Biochemist: The target is ribosomal silencing factor RsfS: MAAFDESIQMARTAALAADEMKGEDIVAFDVSEPLGLTDIFLIATGSSPRHVLSIAEEVEKQLYLKHGLNPREREGLEEGQWVLLDFGDIVVHIMDQDSRDFYDLERLWKDCPRTDLQLPEHPAEDAEGDGDSESDADEFEDAEGDGADDAEFEDAE

The starting minibinder is: SIEDAIVDVKDKIAKVQAYIGELERMIKEAEGDGEREGALRADLRVAKRMLRHHRKIKRLLEARAQ

Backbone model:
Amino acid sequence: MAAFDESIQMARTAALAADEMKGEDIVAFDVSEPLGLTDIFLIATGSSPRHVLSIAEEVEKQLYLKHGLNPREREGLEEGQWVLLDFGDIVVHIMDQDSRDFYDLERLWKDCPRTDLQLPEHPAEDAEGDGDSESDADEFEDAEGDGADDAEFEDAE
Amino acid sequence: SIEDAIVDVKDKIAKVQAYIGELERMIKEAEGDGEREGALRADLRVAKRMLRHHRKIKRLLEARAQ
Repeated sequence: MAAFDESIQMARTAALAADEMKGEDIVAFDVSEPLGLTDIFLIATGSSPRHVLSIAEEVEKQLYLKHGLNPREREGLEEGQWVLLDFGDIVVHIMDQDSRDFYDLERLWKDCPRTDLQLPEHPAEDAEGDGDSESDADEFEDAEGDGADDAEFEDAE
Repeated sequence: SIEDAIVDVKDKIAKVQAYIGELERMIKEAEGDGEREGALRADLRVAKRMLRHHRKIKRLLEARAQ
């Protein structure tokens, strides 16, 4: 009980770090039942190798500062496509979108409870996708699907 | 369930193994295109680490199922 509560606190620290670095699709699963030794699987997405690495660096930093934790294992730092930070009680995956889609690690945990990460909500100015935050590139976005008119910028002198 | 997760991870292992074979073939076909070969070899390293990761998960799941 107490150790599991601490794992949730660690996951919230890691998730907030990823969120502050503009990581996307940050979710966590309680995998303590199927795995036993690891309590929480956390995954986030970065938009580029540099972004993935920046998220991983901030996650590691905040877990050290707030919980005194260093990872037991770091993998994937050379490529920045998939980074694993293994802290024992929690494991953190930071992936680019293509790798996340292809490998689909979270399907393994589809029946596990989600961990409530308590992340702050993101107003429209952050995401541009106000309202529901899913594919708000809906029909009205379709009405202006090319940004060509913006690209001109009136630079025509 | 644990049993469903074991089936899923076995399926993932098979898919990643097939992908690794495809990458190895593509690397051979990339001949002297160093940029393409370099990108393919990066993908291969990631795929091999992912395979090892899935095999570790499979072992942990099988131990819990006993």

Every structure and effect on binding here is computed by a prediction model rather than measured.

The first candidate is Y19I, in the binder's first helix, where Tyr19 rests against the target's Phe102. Does it attach better?

Structural biologist: No, it is predicted to attach far less well, and the model finds no reliable pose. A short, branched isoleucine may be unable to reach Phe102 as tyrosine does.

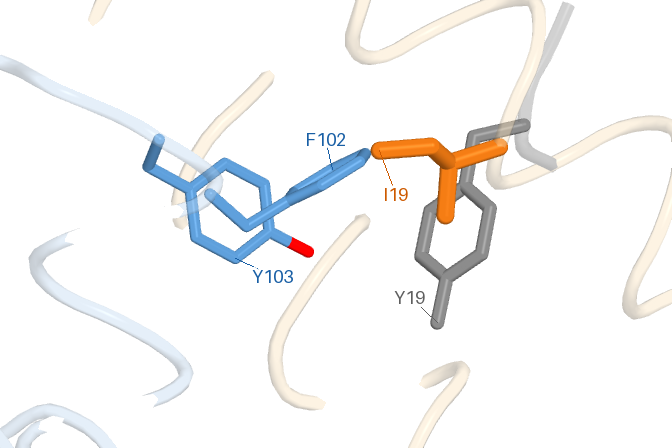
Y19I is overlaid on the earlier pose near Phe102 and Tyr103, with the old side chain gray, the new one orange and target residues blue. Only one of the repeated predictions is pictured each time, with dashes for its possible hydrogen bonds; the text counts only contacts that most of the models share.

Biochemist: In the second helix, Arg49 forms a salt bridge with the target's Glu79 and lies against Trp82. What does R49Q do to complex formation?

Structural biologist: It is predicted to be strongly disfavoured. Glutamine touches the target's Glu75 and Trp82 and hydrogen-bonds to the Trp82 backbone, while the binder's Ile2 and Val9 lose their packing. Perhaps the new bond draws the binder into a poorer fit.

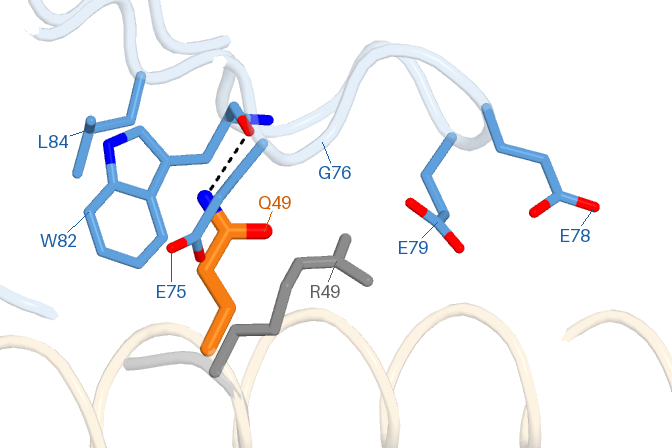
R49Q is shown with the target's Glu75, Glu79 and Trp82.

Biochemist: Asp11, in the first helix, has no steady contact with the target. How does D11E affect recognition?

Structural biologist: Predicted recognition improves, and this becomes the working design. Glu11 makes no steady contact either, but the binder's Lys15 now meets the target's Phe102 and hydrogen-bonds to its backbone. The benefit may be indirect, as glutamate suits helices better than aspartate.

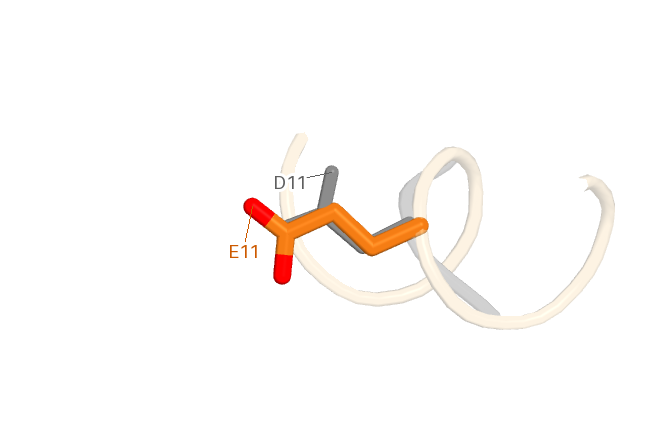
D11E is shown with no target residue close enough to draw.

Biochemist: Next, V46R with R49S. Val46 nestles among the target's Glu79, Gln81 and Trp82, and Arg49 contacts Glu79 and Trp82. Is attachment better?

Structural biologist: No, the prediction is far worse, with no trustworthy pose. Arginine may be too large for valine's niche, though the two mutations cannot be separated.

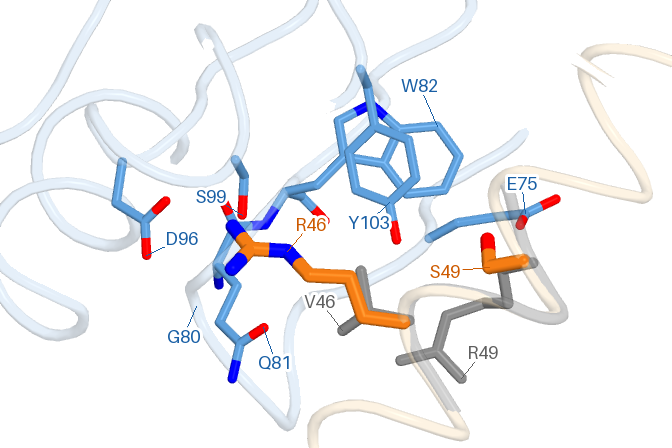
V46R and R49S are overlaid on the earlier pose near the target's Glu75, Gln81, Trp82 and Tyr103.

Biochemist: In the second helix, Ala47 only grazes the target's Tyr103, while Met50 sits against Trp82, Tyr103 and Leu105. What is expected from A47F with M50L?

Structural biologist: Complex formation is predicted to be heavily disfavoured, and the binder cannot be placed with confidence. Phenylalanine could crowd Tyr103, or leucine could fit the hydrophobic patch less well than flexible methionine.

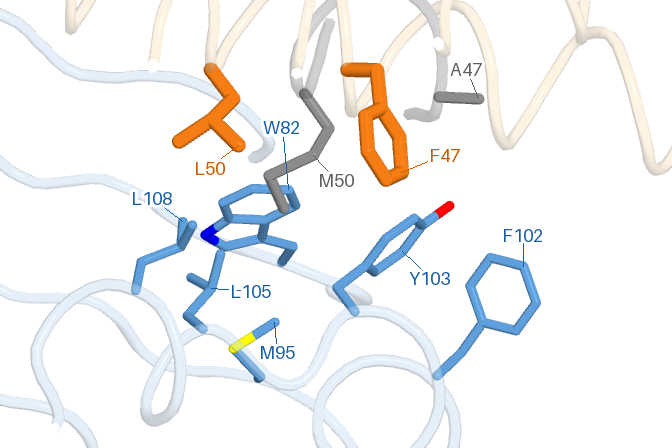
A47F and M50L are shown with the target's Trp82, Phe102, Tyr103 and Leu105.

Biochemist: How does recognition respond to Y19Q with L61M? Tyr19 touches the target's Phe102, and Leu61, late in the second helix, touches Pro34 and Leu35.

Structural biologist: It suffers in the prediction. Gln19 still reaches Phe102, and Met61 keeps Pro34 but trades Leu35 for the target's Trp109. Losing the aromatic ring may be the cost, but either mutation could be responsible.

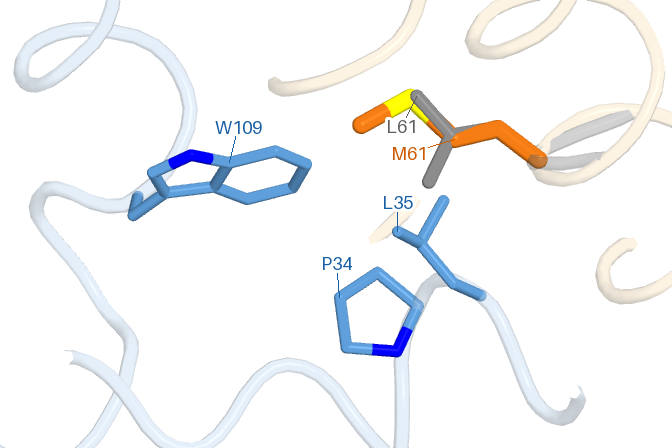
L61M is shown by the target's Pro34, Leu35 and Trp109, with the old binder overlaid on the new pose.

Biochemist: Asp43, in the second helix, hydrogen-bonds to the target's Gln81. Does D43L attach better?

Structural biologist: No, modelled attachment is far poorer, and no convincing pose emerges. A greasy side chain probably suits this polar spot badly.

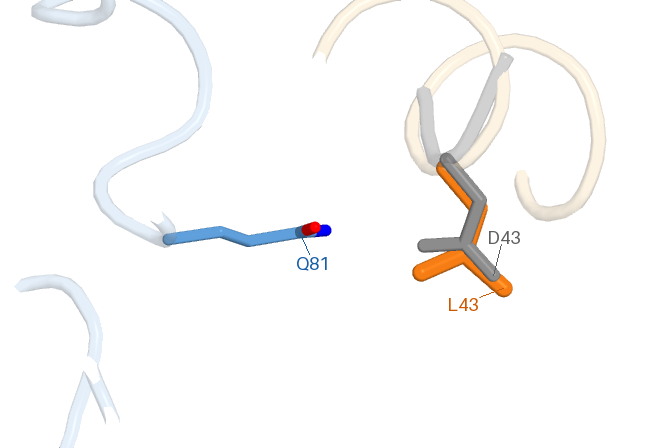
D43L is overlaid on the earlier pose beside the target's Gln81.

Biochemist: Arg52, in the same helix, makes a salt bridge with the target's Glu75. What is the forecast for R52H?

Structural biologist: The complex is predicted to be much less favoured. His52 holds no steady contact, and the binder's Ile2 and Leu61 slip off the target's Pro34 and Leu35, respectively. Histidine probably lacks the reach and charge to hold Glu75.

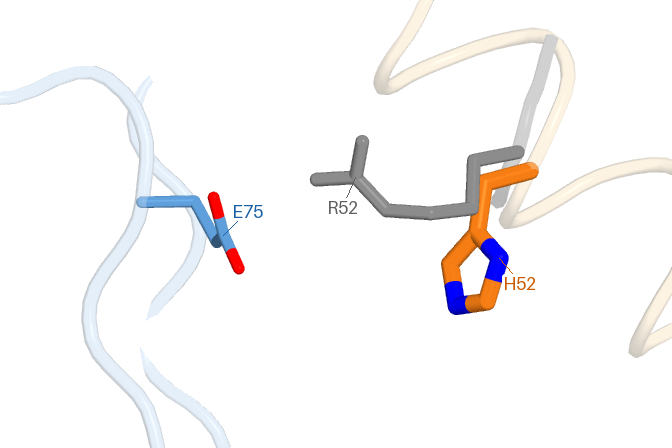
R52H is shown with the target's Glu75.

Biochemist: And how is recognition with R52Y, replacing that same partner of Glu75?

Structural biologist: Predicted recognition falls sharply, with no dependable pose. Tyrosine is long but uncharged, which suggests that the positive charge matters here.

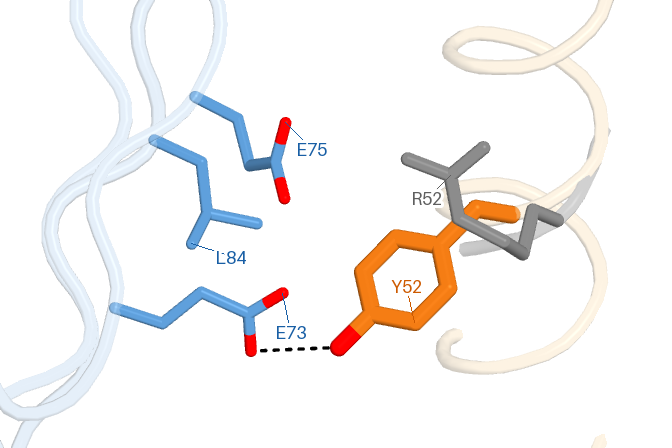
R52Y is shown with the target's Glu73, Glu75 and Leu84.

Biochemist: Lys12, in the first helix, hydrogen-bonds to the target's backbone at Tyr103 and Asp104, touches Leu108 and lies near the positive Arg107. Does K12L attach better?

Structural biologist: Yes, it is predicted to, and it becomes the working design. Leu12 lies against Asp104 and Leu108. The binder's Ser1, Asp8 and His54 also gain contacts with the target's Asp111, Arg107 and Leu105, respectively. Removing charge repulsion while adding hydrophobic surface probably outweighs the lost hydrogen bonds.

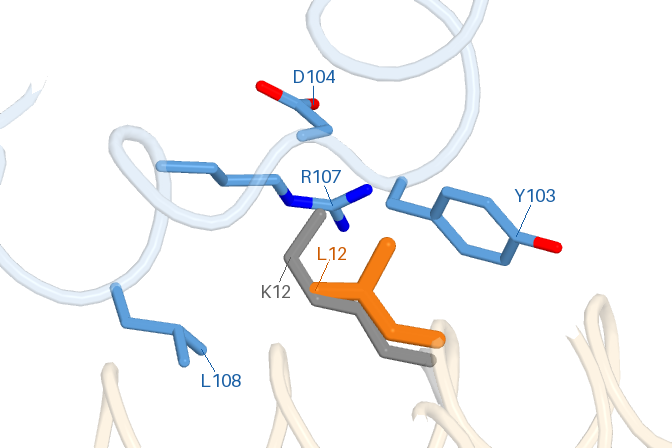
K12L is shown with the target's Tyr103, Asp104, Arg107 and Leu108.

Biochemist: What happens to complex formation when D43H replaces the aspartate bonded to the target's Gln81?

Structural biologist: It is predicted to be strongly disfavoured, and the pose is uncertain. Polarity alone seems insufficient, perhaps because a rigid, mostly neutral ring fits poorly here.

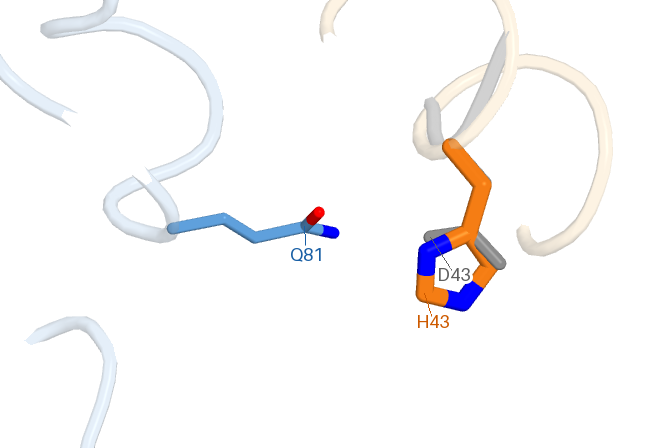
D43H is overlaid on the earlier pose beside the target's Gln81.

Biochemist: Val16, in the first helix, leans on the target's Tyr103. What does V16Q mean for recognition?

Structural biologist: Computed recognition suffers. Gln16 still touches Tyr103, but a polar amide is probably a poorer partner for that ring than valine.

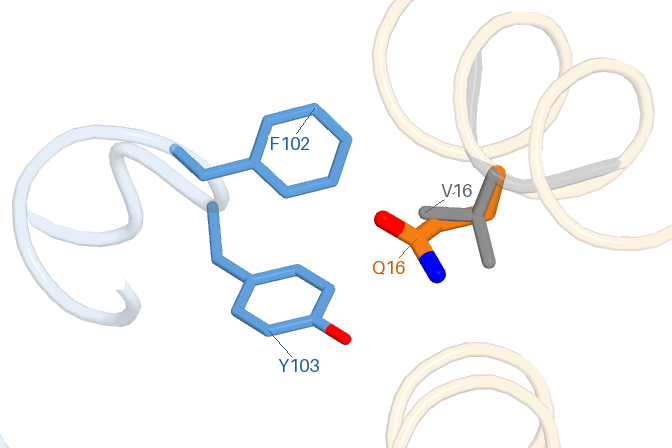
V16Q is shown by the target's Phe102 and Tyr103, with the old binder overlaid on the new pose.

Biochemist: Does the binder attach better with D43W in place of Asp43 and its bond to the target's Gln81?

Structural biologist: No, it is expected to attach far less well. Tryptophan only brushes Gln81, and the binder's Leu61 loses a contact with the target's Trp109. The large ring apparently finds little to bury itself against.

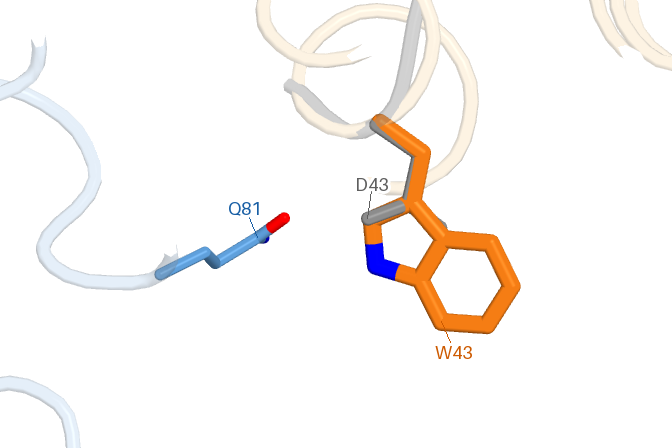
D43W is shown with the target's Gln81.

Biochemist: Near the binder's two ends, Ile2 touches the target's Pro34, and Leu61 touches Pro34 and Trp109. How do I2R and L61H together affect complex formation?

Structural biologist: They are predicted to disfavour it greatly. Arg2 has no lasting contact, and His61 just skims Pro34 and Trp109. This patch seems to need nonpolar partners, though each mutation's share is unknown.

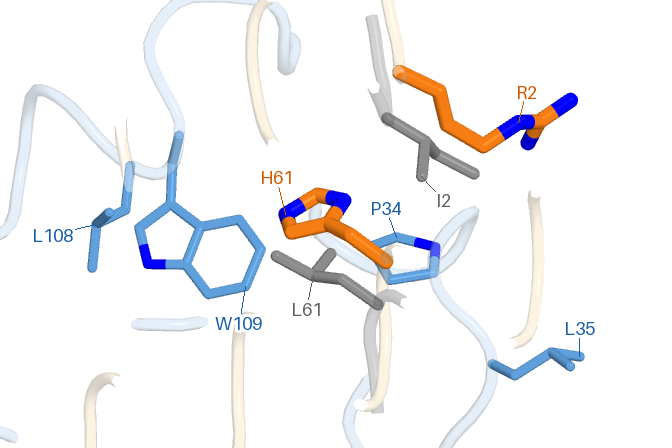
I2R and L61H are shown with the target's Pro34, Leu35, Leu108 and Trp109.

Biochemist: How does recognition fare with A47L, where alanine lightly touches the target's Tyr103?

Structural biologist: It is far worse in the model, which settles on no reliable pose. Together with the candidate containing A47F, this suggests there is little room here.

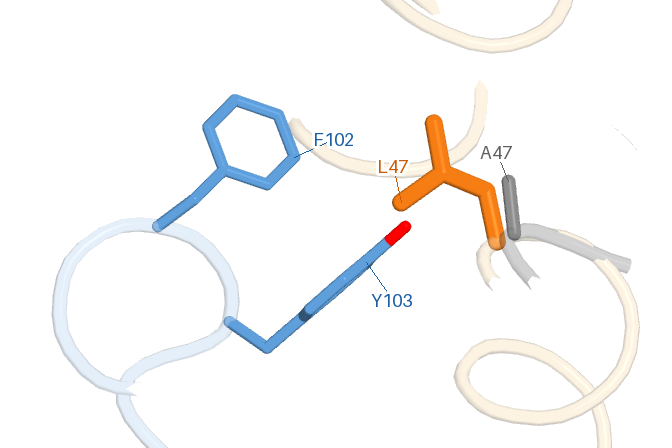
A47L is overlaid on the earlier pose near the target's Phe102 and Tyr103.

Biochemist: R49A removes the arginine that pairs with the target's Glu79 and rests on Trp82. Is attachment better?

Structural biologist: No, it is predicted to be about as before, so the working design keeps arginine. Alanine still touches Trp82. The salt bridge appears dispensable, so the trouble with R49Q more likely came from glutamine itself.

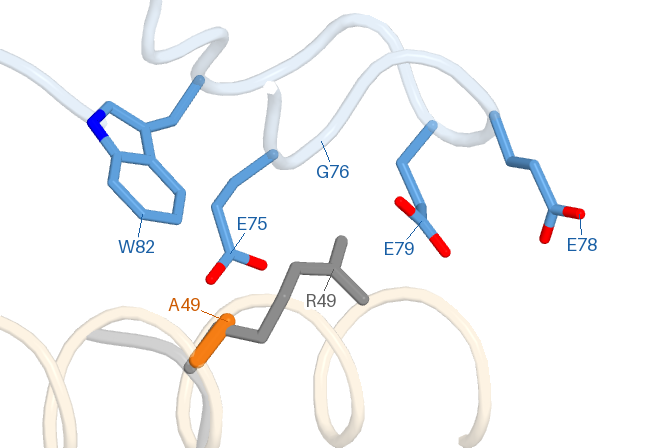
R49A is shown with the target's Glu75, Glu79 and Trp82.

Biochemist: Val9, in the first helix, contacts the target's Leu108, and Leu60, in the second, contacts Leu35. What is the outlook for V9Q with L60I?

Structural biologist: Complex formation is predicted to be strongly disfavoured. Both residues keep their partners, but the pose shifts, and the binder's Ser1 and Leu61 lose the target's Asp111 and Trp109, respectively. Either the added polarity or the altered branching could unsettle the fit.

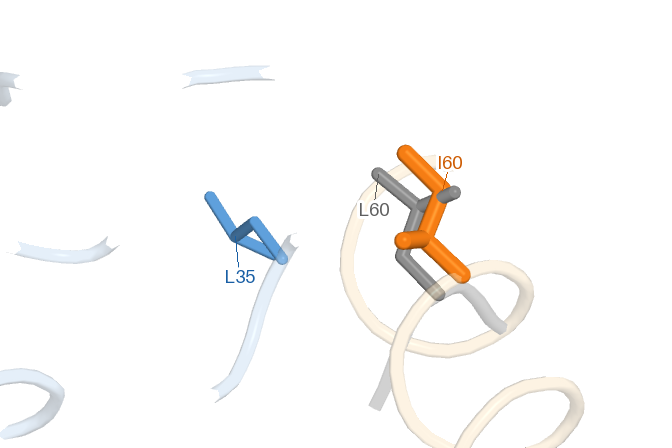
L60I is shown with the target's Leu35.

Biochemist: How do D43K and H54Q together affect recognition? Asp43 hydrogen-bonds to the target's Gln81, and His54, also in the second helix, rests on Leu105.

Structural biologist: Predicted recognition improves, and both are carried forward. Lys43 only brushes the target's Gln81 and Tyr103, and Gln54 scarcely meets Leu105, so the contacts do not explain the gain. Lysine might complement the acidic target, but neither mutation can be credited alone.

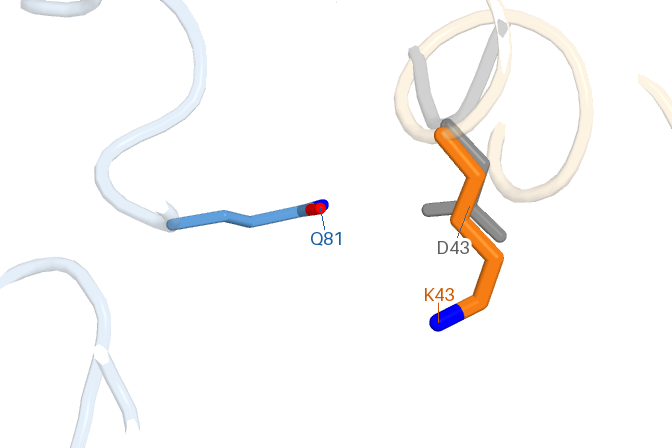
D43K is shown with the target's Gln81.

Biochemist: Which design is best overall?

Structural biologist: The one carrying D11E, K12L, D43K and H54Q: SIEDAIVDVKELIAKVQAYIGELERMIKEAEGDGEREGALRAKLRVAKRMLRHQRKIKRLLEARAQ

It is predicted to bind far better than the start, with a confidently modelled interface in which Glu11 now forms a salt bridge with the target's Arg107.

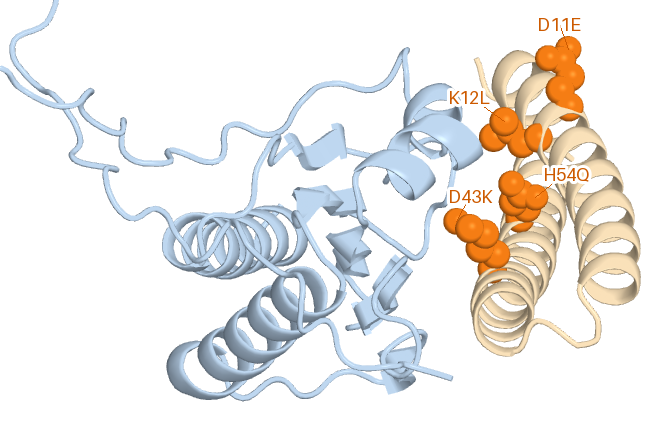
The final complex shows the target in pale blue, the binder in pale orange and the mutated side chains as orange spheres.

Biochemist: What does this target want from a binder?

Structural biologist: The predictions favour a hydrophobic face spanning both helices. In the first, Val9 and Leu12 cover the target's Leu108, Val16 meets Tyr103, and aromatic Tyr19 meets Phe102. In the second, Val46, Met50 and His53 gather around the target's Trp82, and Ile57 covers Leu108 and Trp109. The binder's Ile2, Leu60 and Leu61 cover the target's Pro34 and Leu35. Several of these were changed only in pairs or not at all, so their individual needs are less certain.

Around that face, the predictions favour arginine at binder position 52 for the target's Glu75, and acidic residues at 8 and 11 near the target's Arg107. Binder position 49 accepts arginine or alanine, and 43 accepts aspartate or, alongside Gln54, lysine. They argue against bulk at 47, glutamine at 49, leucine or rings at 43, lysine at 12, and polar replacements within the hydrophobic face.